Side-chain changes in a minibinder against a DUF4258 domain-containing protein

The target was a DUF4258 domain-containing protein from Oscillatoriophycideae.

Target sequence: MNFKLSFHAQEQLATRALPLYLVEMVLENPQQIVESEGAKVYQSQFDYNGKMQLLRVVVNDQVDPMVVVTIYVTSKIDKYWSRKS

Starting binder sequence: MSEFARKLSDYFTEEELDRFSERELEVLAEALEAAKEFGKLGNSADVPQAFINFVGEVFKRRGIEDDDRDERIMIGQVGLWNRYMAKLAQ

This is the structural model for those sequences.
């Protein structure tokens, strides 16, 4: 997948000590893509030190290459996890 | 409708605007105004980069965090970016 990290997203990776390959994995094979207010969030759960976390990658996919605007990790999975009904 | 929601009404529906808090609307409206000021300098090819840069500066000044507290702002900025660019292309 072809993408760019915004300068802000690069700072977030460095500050949070997150490896780029996690972002690449989420972009290549997201568990969920959430759409809201004209934006997309690619997100996947992952195990960090024995605790499930959610990596959220905020993307603008209406530009080419698509741009990762920011990323963050949260333990509040239920807040953002889309339920299938 | 709040002053900030009115400034954003060309880019978001009323339903979408209702999902933002007043603080979130104020931040997004400031980001829009910053991007517009860059566009007045006549460099339309650089508007996407100017939007990214000015949004980042607004966020630093307002102490915006990339986490659960300010998630709605992170979402809103991308939507605003795409919808502002779409109107410029018209």
């Amino acid at each position: 997948m072809n993408f760019k990290l915004s300068f802000h997203a690069q700072e977030q990776l460095a500050t949070r000590a997150l490896p780029l390959y996690l972002v690449e994995m989420v972009l290549e094979n997201p568990q969920q893509i959430v759409e809201s207010e004209g934006a997309k969030v690619y997100q996947s759960q992952f195990d960090y030190n024995g605790k499930m976390q959610l990596l959220r990658v905020v993307v603008n996919d209406q530009v080419d290459p698509m741009v990762v605007v920011t990323i963050y990790v949260t333990s509040k999975i239920d807040k953002y996890w889309s339920r299938k009904s | 409708m709040s002053e900030f929601a009115r400034k954003l009404s060309d880019y978001f529906t009323e339903e979408e605007l209702d999902r933002f808090s007043e603080r979130e609307l104020e931040v997004l409206a400031e980001a829009l105004e910053a991007a517009k000021e860059f566009g007045k300098l006549g460099n339309s090819a650089d508007v996407p980069q100017a939007f990214i840069n000015f949004v980042g500066e607004v966020f630093k000044r307002r102490g915006i965090e990339d986490d659960d507290r300010d998630e709605r702002i992170m979402i809103g900025q991308v939507g605003l970016w795409n919808r502002y660019m779409a109107k410029l292309a018209q």

All structures and binding effects described here were predicted by a model, and experiments might show something different.

The first design combined Arg19Glu and Phe54Tyr, and was expected to reduce affinity greatly relative to the starting binder. Binder Arg19, in helix 2, had formed a salt bridge with target Glu37, which the new glutamate only grazed. Position 54, in helix 4, had no lasting target contact with either ring. Placing one acid near another was a plausible cost, but the two changes were not tested separately. The starting binder remained the parent, meaning the best design so far and the basis for the next.

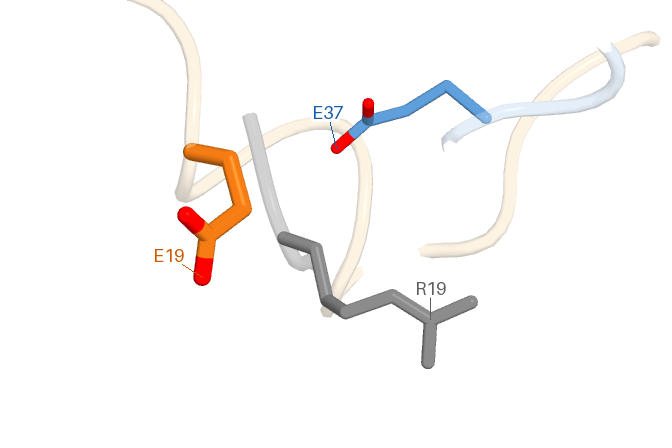
Binder change Arg19Glu beside target Glu37, with the old side chain in gray, the new one in orange and the target residue in blue. Each close-up shows one of several predicted models, with close polar atoms joined by dashes; the description keeps to bonds found in a majority of the models.

Pro48Val, in helix 4, was expected to enhance affinity greatly. The proline had made no consistent contact, whereas the valine nestled against target Asn60, Val63 and Val67. Nearby, binder Ala45 gained contacts with target Lys4, Val63 and Pro65, although binder Asp66 lost its hold on target His8 and Gln12. Valine probably helped by covering a largely nonpolar patch, and removing proline, which lacks a backbone amide hydrogen, may also have steadied the helix. This design became the parent.

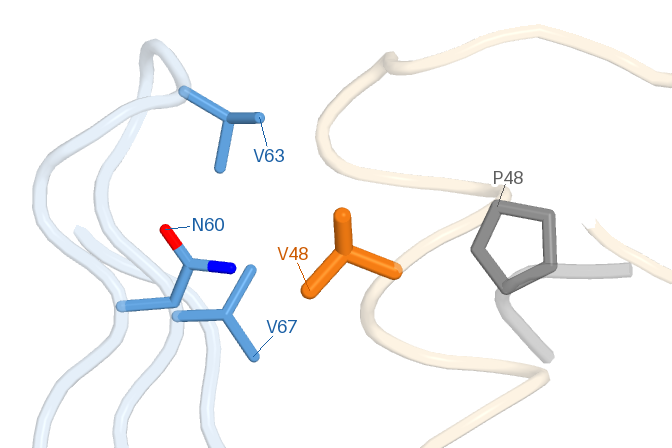
Binder change Pro48Val with target Asn60, Val63 and Val67.

One turn along that helix, Ile52Lys was expected to reduce affinity sharply. Isoleucine had rested against target Ser6, Val67 and Val69, and lysine kept only Val69. Binder Ala45 and Gln49 also lost touch with target Lys4, and new hydrogen bonds from binder Asp66 did not compensate. The likely problem was the cost of stripping water from a charged group beside the target's valines. The parent kept Ile52.

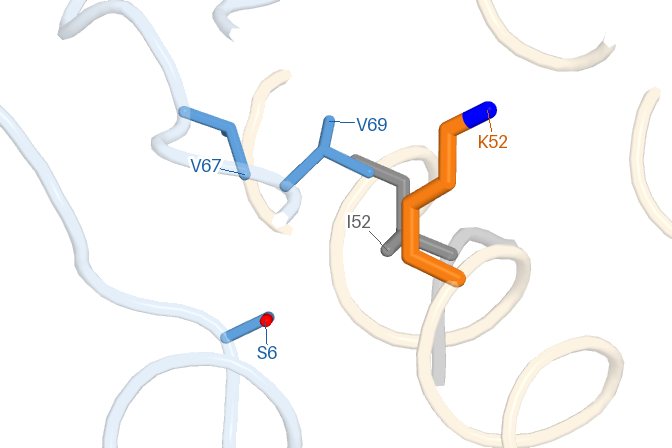
Binder change Ile52Lys with target Ser6, Val67 and Val69.

Asp68Glu and Asp70Met, made together in helix 5, were expected to enhance affinity. Binder Asp68 already had a salt bridge to target Lys79 and a hydrogen bond to Tyr80. The longer glutamate kept these while adding a salt bridge to target Lys76 and contact with Tyr72. At position 70, where aspartate had no stable partner, methionine lay against target His8. Either the longer reach or the added nonpolar surface could have accounted for the gain, and both changes were carried forward.

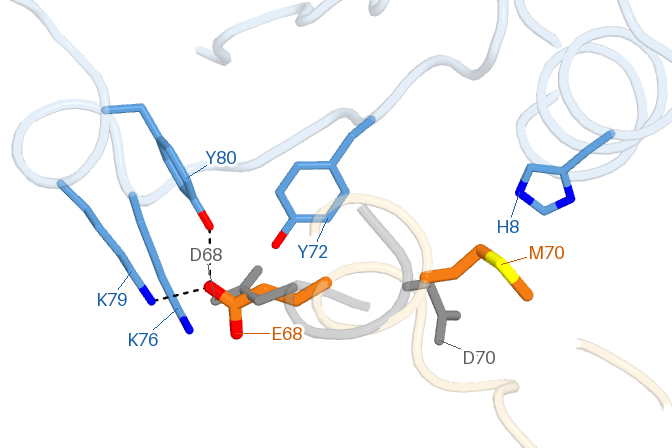
Binder changes Asp68Glu and Asp70Met with target His8, Tyr72, Lys76, Lys79 and Tyr80.

On that new parent, Glu68Leu was expected to reduce affinity. Leucine still touched target Tyr72, but could not pair with Lys76 or Lys79 or hydrogen-bond to Tyr80. This suggested that the lysine-rich corner of the target favored an acid over nonpolar bulk alone, and Glu68 stayed.

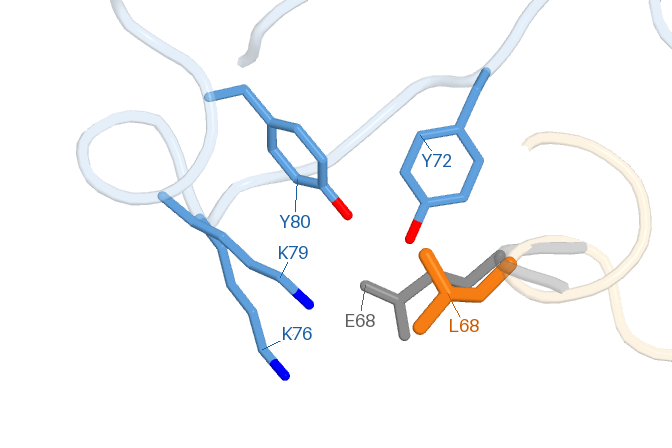
Binder change Glu68Leu with target Tyr72, Lys76, Lys79 and Tyr80.

The next design paired Ile52Val with Ile75Leu and was expected to leave affinity about the same. The smaller Val52 held on to target Val69 but not Val67. In helix 5, Leu75 stayed against target Val41 and Val58 while trading Ser36 for Ala39. Both positions remained aliphatic, which probably explained the tolerance. Neither change was kept.

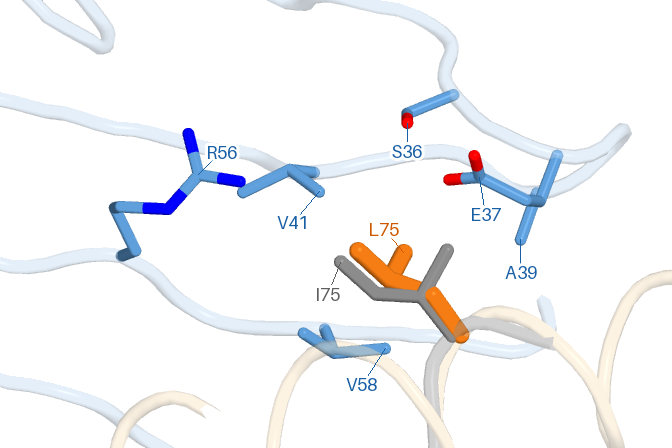
Binder change Ile75Leu with target Ser36, Glu37, Ala39, Val41, Arg56 and Val58.

With Ile75His, the expected effect was reduced affinity. Histidine touched target Ala39 but gave up the isoleucine's contacts with Ser36, Val41 and Val58. Along the same helix, binder Glu68 lost target Tyr72 and Tyr80, and binder Glu71 no longer lay closely against target Arg56. A flat, polar ring seemed a poor match for this valine-lined surface, and the parent retained Ile75.

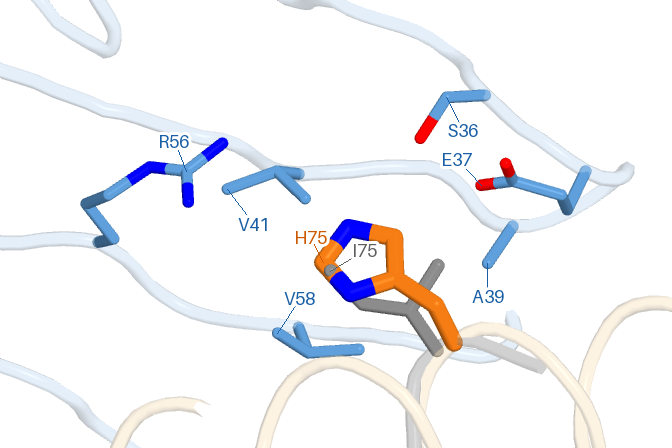
Binder change Ile75His with target Ser36, Glu37, Ala39, Val41, Arg56 and Val58.

Arg19Ala was expected to have little effect on affinity. The salt bridge to target Glu37 disappeared, with alanine hardly reaching that residue, so the bridge appeared dispensable in this parent. The large loss in the first design may therefore have come from charge repulsion or from Phe54Tyr, more than from the missing arginine. The alanine was not carried forward.

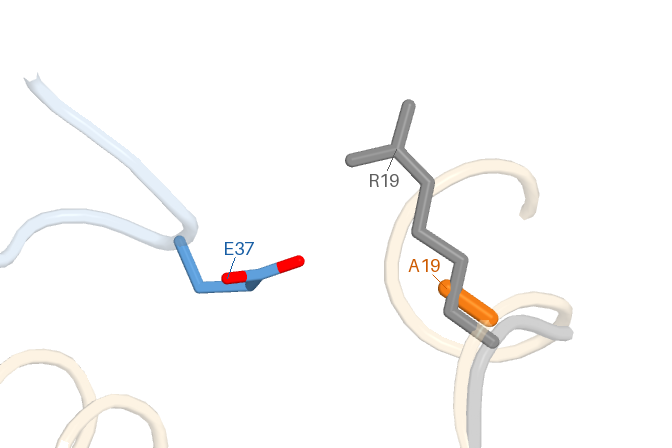
Binder change Arg19Ala beside target Glu37.

Ile52Leu left predicted affinity essentially unchanged. Leucine kept target Val69 and lost Val67, while binder Asn82 gained a hydrogen bond to the backbone of target Gly38 and binder Arg83 met target Glu37. Lysine, valine and leucine had all given up Val67, yet only the lysine design suffered, which pointed to its charge as the cause. The parent stayed as it was.

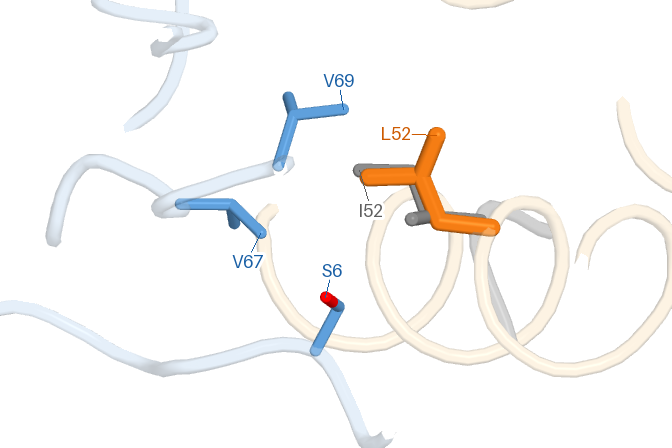
Binder change Ile52Leu with target Ser6, Val67 and Val69.

Phe59Ile, in helix 4, was expected to enhance affinity. Neither side chain had a persistent contact with the target. Elsewhere, binder Ile52 regained target Ser6 and binder Arg72 formed a salt bridge with target Glu37, while binder Glu68 lost target Lys76 and binder Glu71 lost target Val58. These mixed shifts did not clearly explain the gain, though altered packing within the binder was one possibility. This design became the parent.

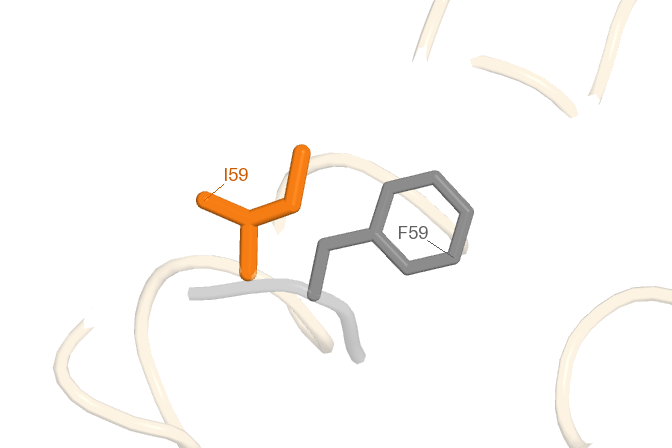
Binder change Phe59Ile, with no target residue close enough to be drawn.

For Ala45Leu, also in helix 4, affinity was expected to hold about level. Alanine had touched target Val63 and Pro65, whereas leucine touched Lys4 and Pro65. Binder Asp46 lost its salt bridge to target Lys4, and binder Val48 came away from target Asn60 and Val67. In return, binder Gln49 reached target Val67 and binder Glu68 recovered target Lys76. The extra bulk seemed only to redistribute contacts, and Ala45 was retained.

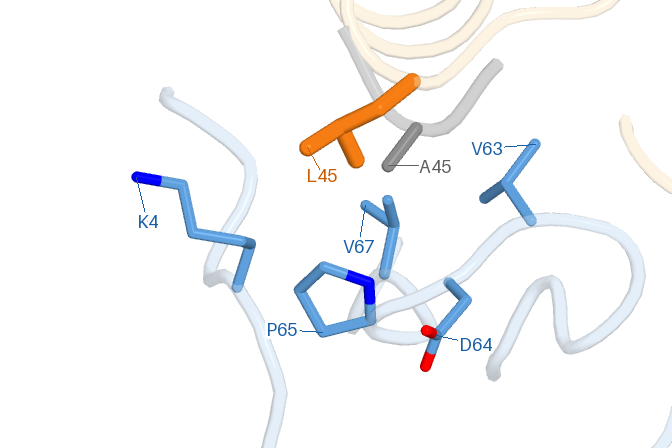
Binder change Ala45Leu with target Lys4, Val63, Asp64, Pro65 and Val67.

Lys60Arg was expected to make no real difference to affinity. Both residues formed a salt bridge from helix 4 to target Glu11, so either positive group apparently served. The parent kept its lysine.

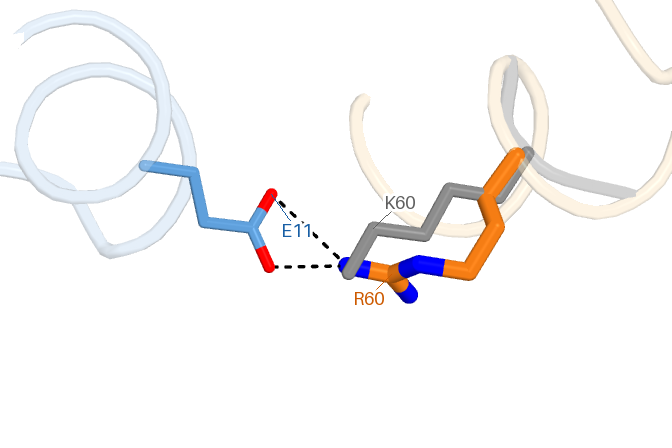
Binder change Lys60Arg beside target Glu11.

The design carrying Val48Leu was predicted to bind about as well as the parent. Leucine covered the same target residues, Asn60, Val63 and Val67, with some rearrangement around it. Binder Gln49 took over from Ile52 against target Val67 but lost its hydrogen bond to the backbone of target Leu5, and binder Ala45 left target Pro65. The patch seemed to accept either aliphatic side chain, and Val48 stayed.

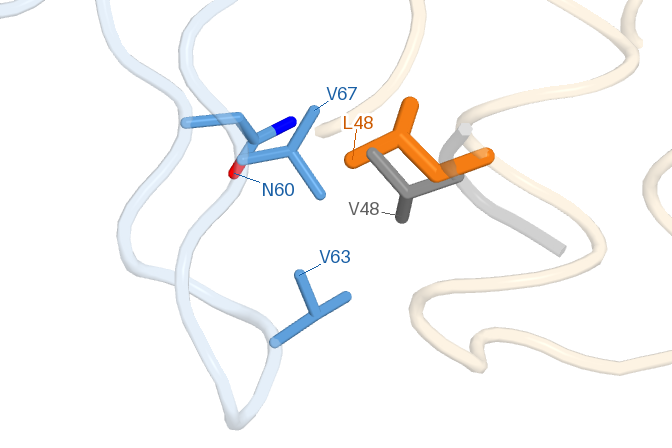
Binder change Val48Leu with target Asn60, Val63 and Val67.

Together, Phe12His and Glu71Asp were expected to reduce affinity. Binder Phe12, in a loop, had leaned on target Glu37, and histidine did not sustain that contact. In helix 5, the shorter Asp71 kept the salt bridge to target Arg56 and the contact with Tyr72, but fitted less closely against the arginine. Among other shifts, binder Arg72 lost its bridge to target Glu37 and binder Ile75 lost target Val41. Either change could have been responsible, and neither was kept.

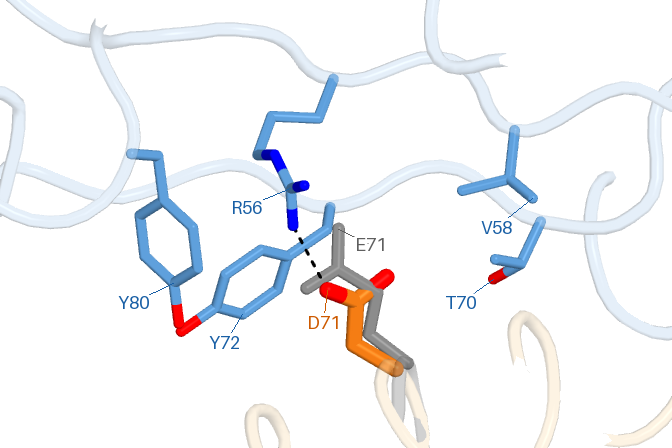
Binder change Glu71Asp with target Arg56, Val58, Thr70, Tyr72 and Tyr80.

Asn53Ile combined with Met74Glu was expected to reduce affinity severely. In the parent, Asn53 in helix 4 touched target Phe7 and hydrogen-bonded to its backbone, while Met74 in helix 5 lay across target His8, Val69 and Thr70. The altered binder could not be placed reliably on the target, so its contacts were unknown. Isoleucine's inability to form that hydrogen bond, a charge on a partly nonpolar surface, or both might have been to blame. The parent was unchanged.

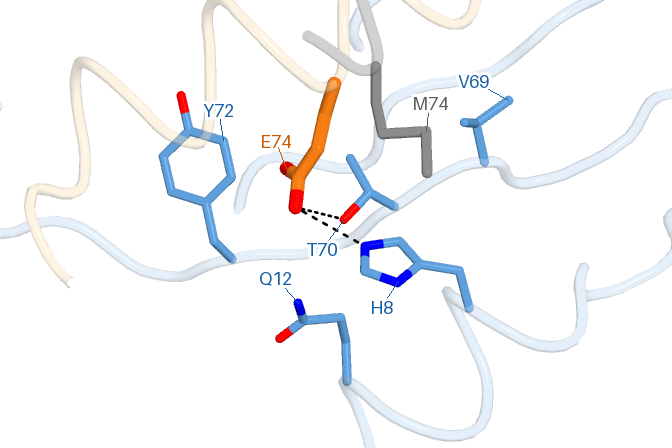
Binder change Met74Glu with target His8, Gln12, Val69, Thr70 and Tyr72.

Gln49Glu, in helix 4, was expected to leave affinity much as it was. Glutamine had touched target Lys4 and hydrogen-bonded to the backbone of Leu5. Glutamate exchanged that bond for a salt bridge to target Lys4 and contact with Ser6. At target His8, binder Asn53 gained a backbone hydrogen bond while binder Met70 lost contact. Gains and losses appeared to cancel, and the change was not adopted.

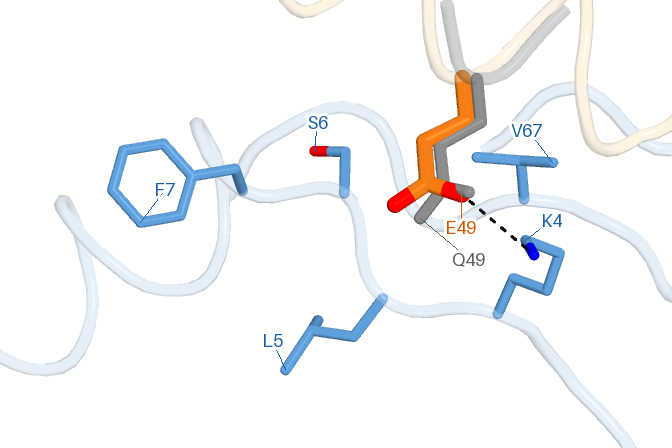
Binder change Gln49Glu with target Lys4, Leu5, Ser6, Phe7 and Val67.

The best design overall carried Pro48Val, Phe59Ile, Asp68Glu and Asp70Met. Together these were expected to enhance affinity greatly over the starting binder, and the interface was modelled with confidence.

Final binder sequence: MSEFARKLSDYFTEEELDRFSERELEVLAEALEAAKEFGKLGNSADVVQAFINFVGEVIKRRGIEDDERMERIMIGQVGLWNRYMAKLAQ

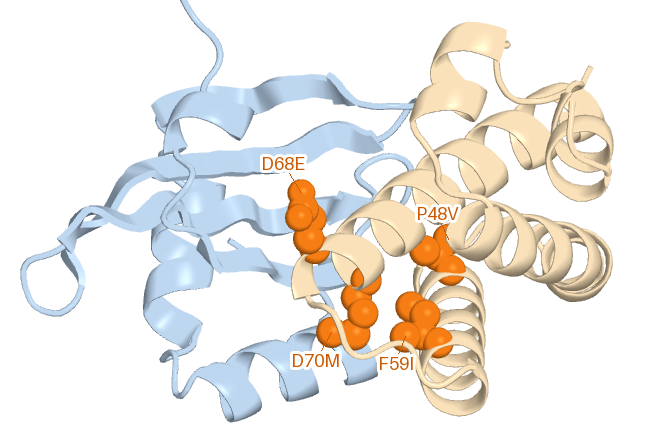
The whole final complex, with the target in pale blue, the binder in pale orange and the side chains that differ from the start as orange spheres.

The predictions favored a binder that used helices 4 and 5 to cover the target's valine-rich surface with aliphatic side chains. That meant valine or leucine at binder position 48, against target Val63 and Val67, and isoleucine or leucine at 52, against target Val69. Isoleucine suited position 75, against target Val41 and Val58, and leucine there was tolerated alongside valine at 52. Away from the interface, isoleucine was preferred to phenylalanine at binder position 59.

Around that core, the predictions favored an acid at binder position 68, facing target Lys79 and Tyr80, with Glu68 and Met70 the best combination tried. Binder Asn53, Met74, Phe12 and Glu71 looked worth keeping, although they were changed only in pairs. Lysine and arginine served equally at 60, while extra bulk at 45 and a salt bridge from 19 or 49 offered no clear predicted benefit. The binder residues to avoid were proline at 48, lysine at 52, leucine at 68 and histidine at 75, and, less certainly, glutamate at 19 or 74.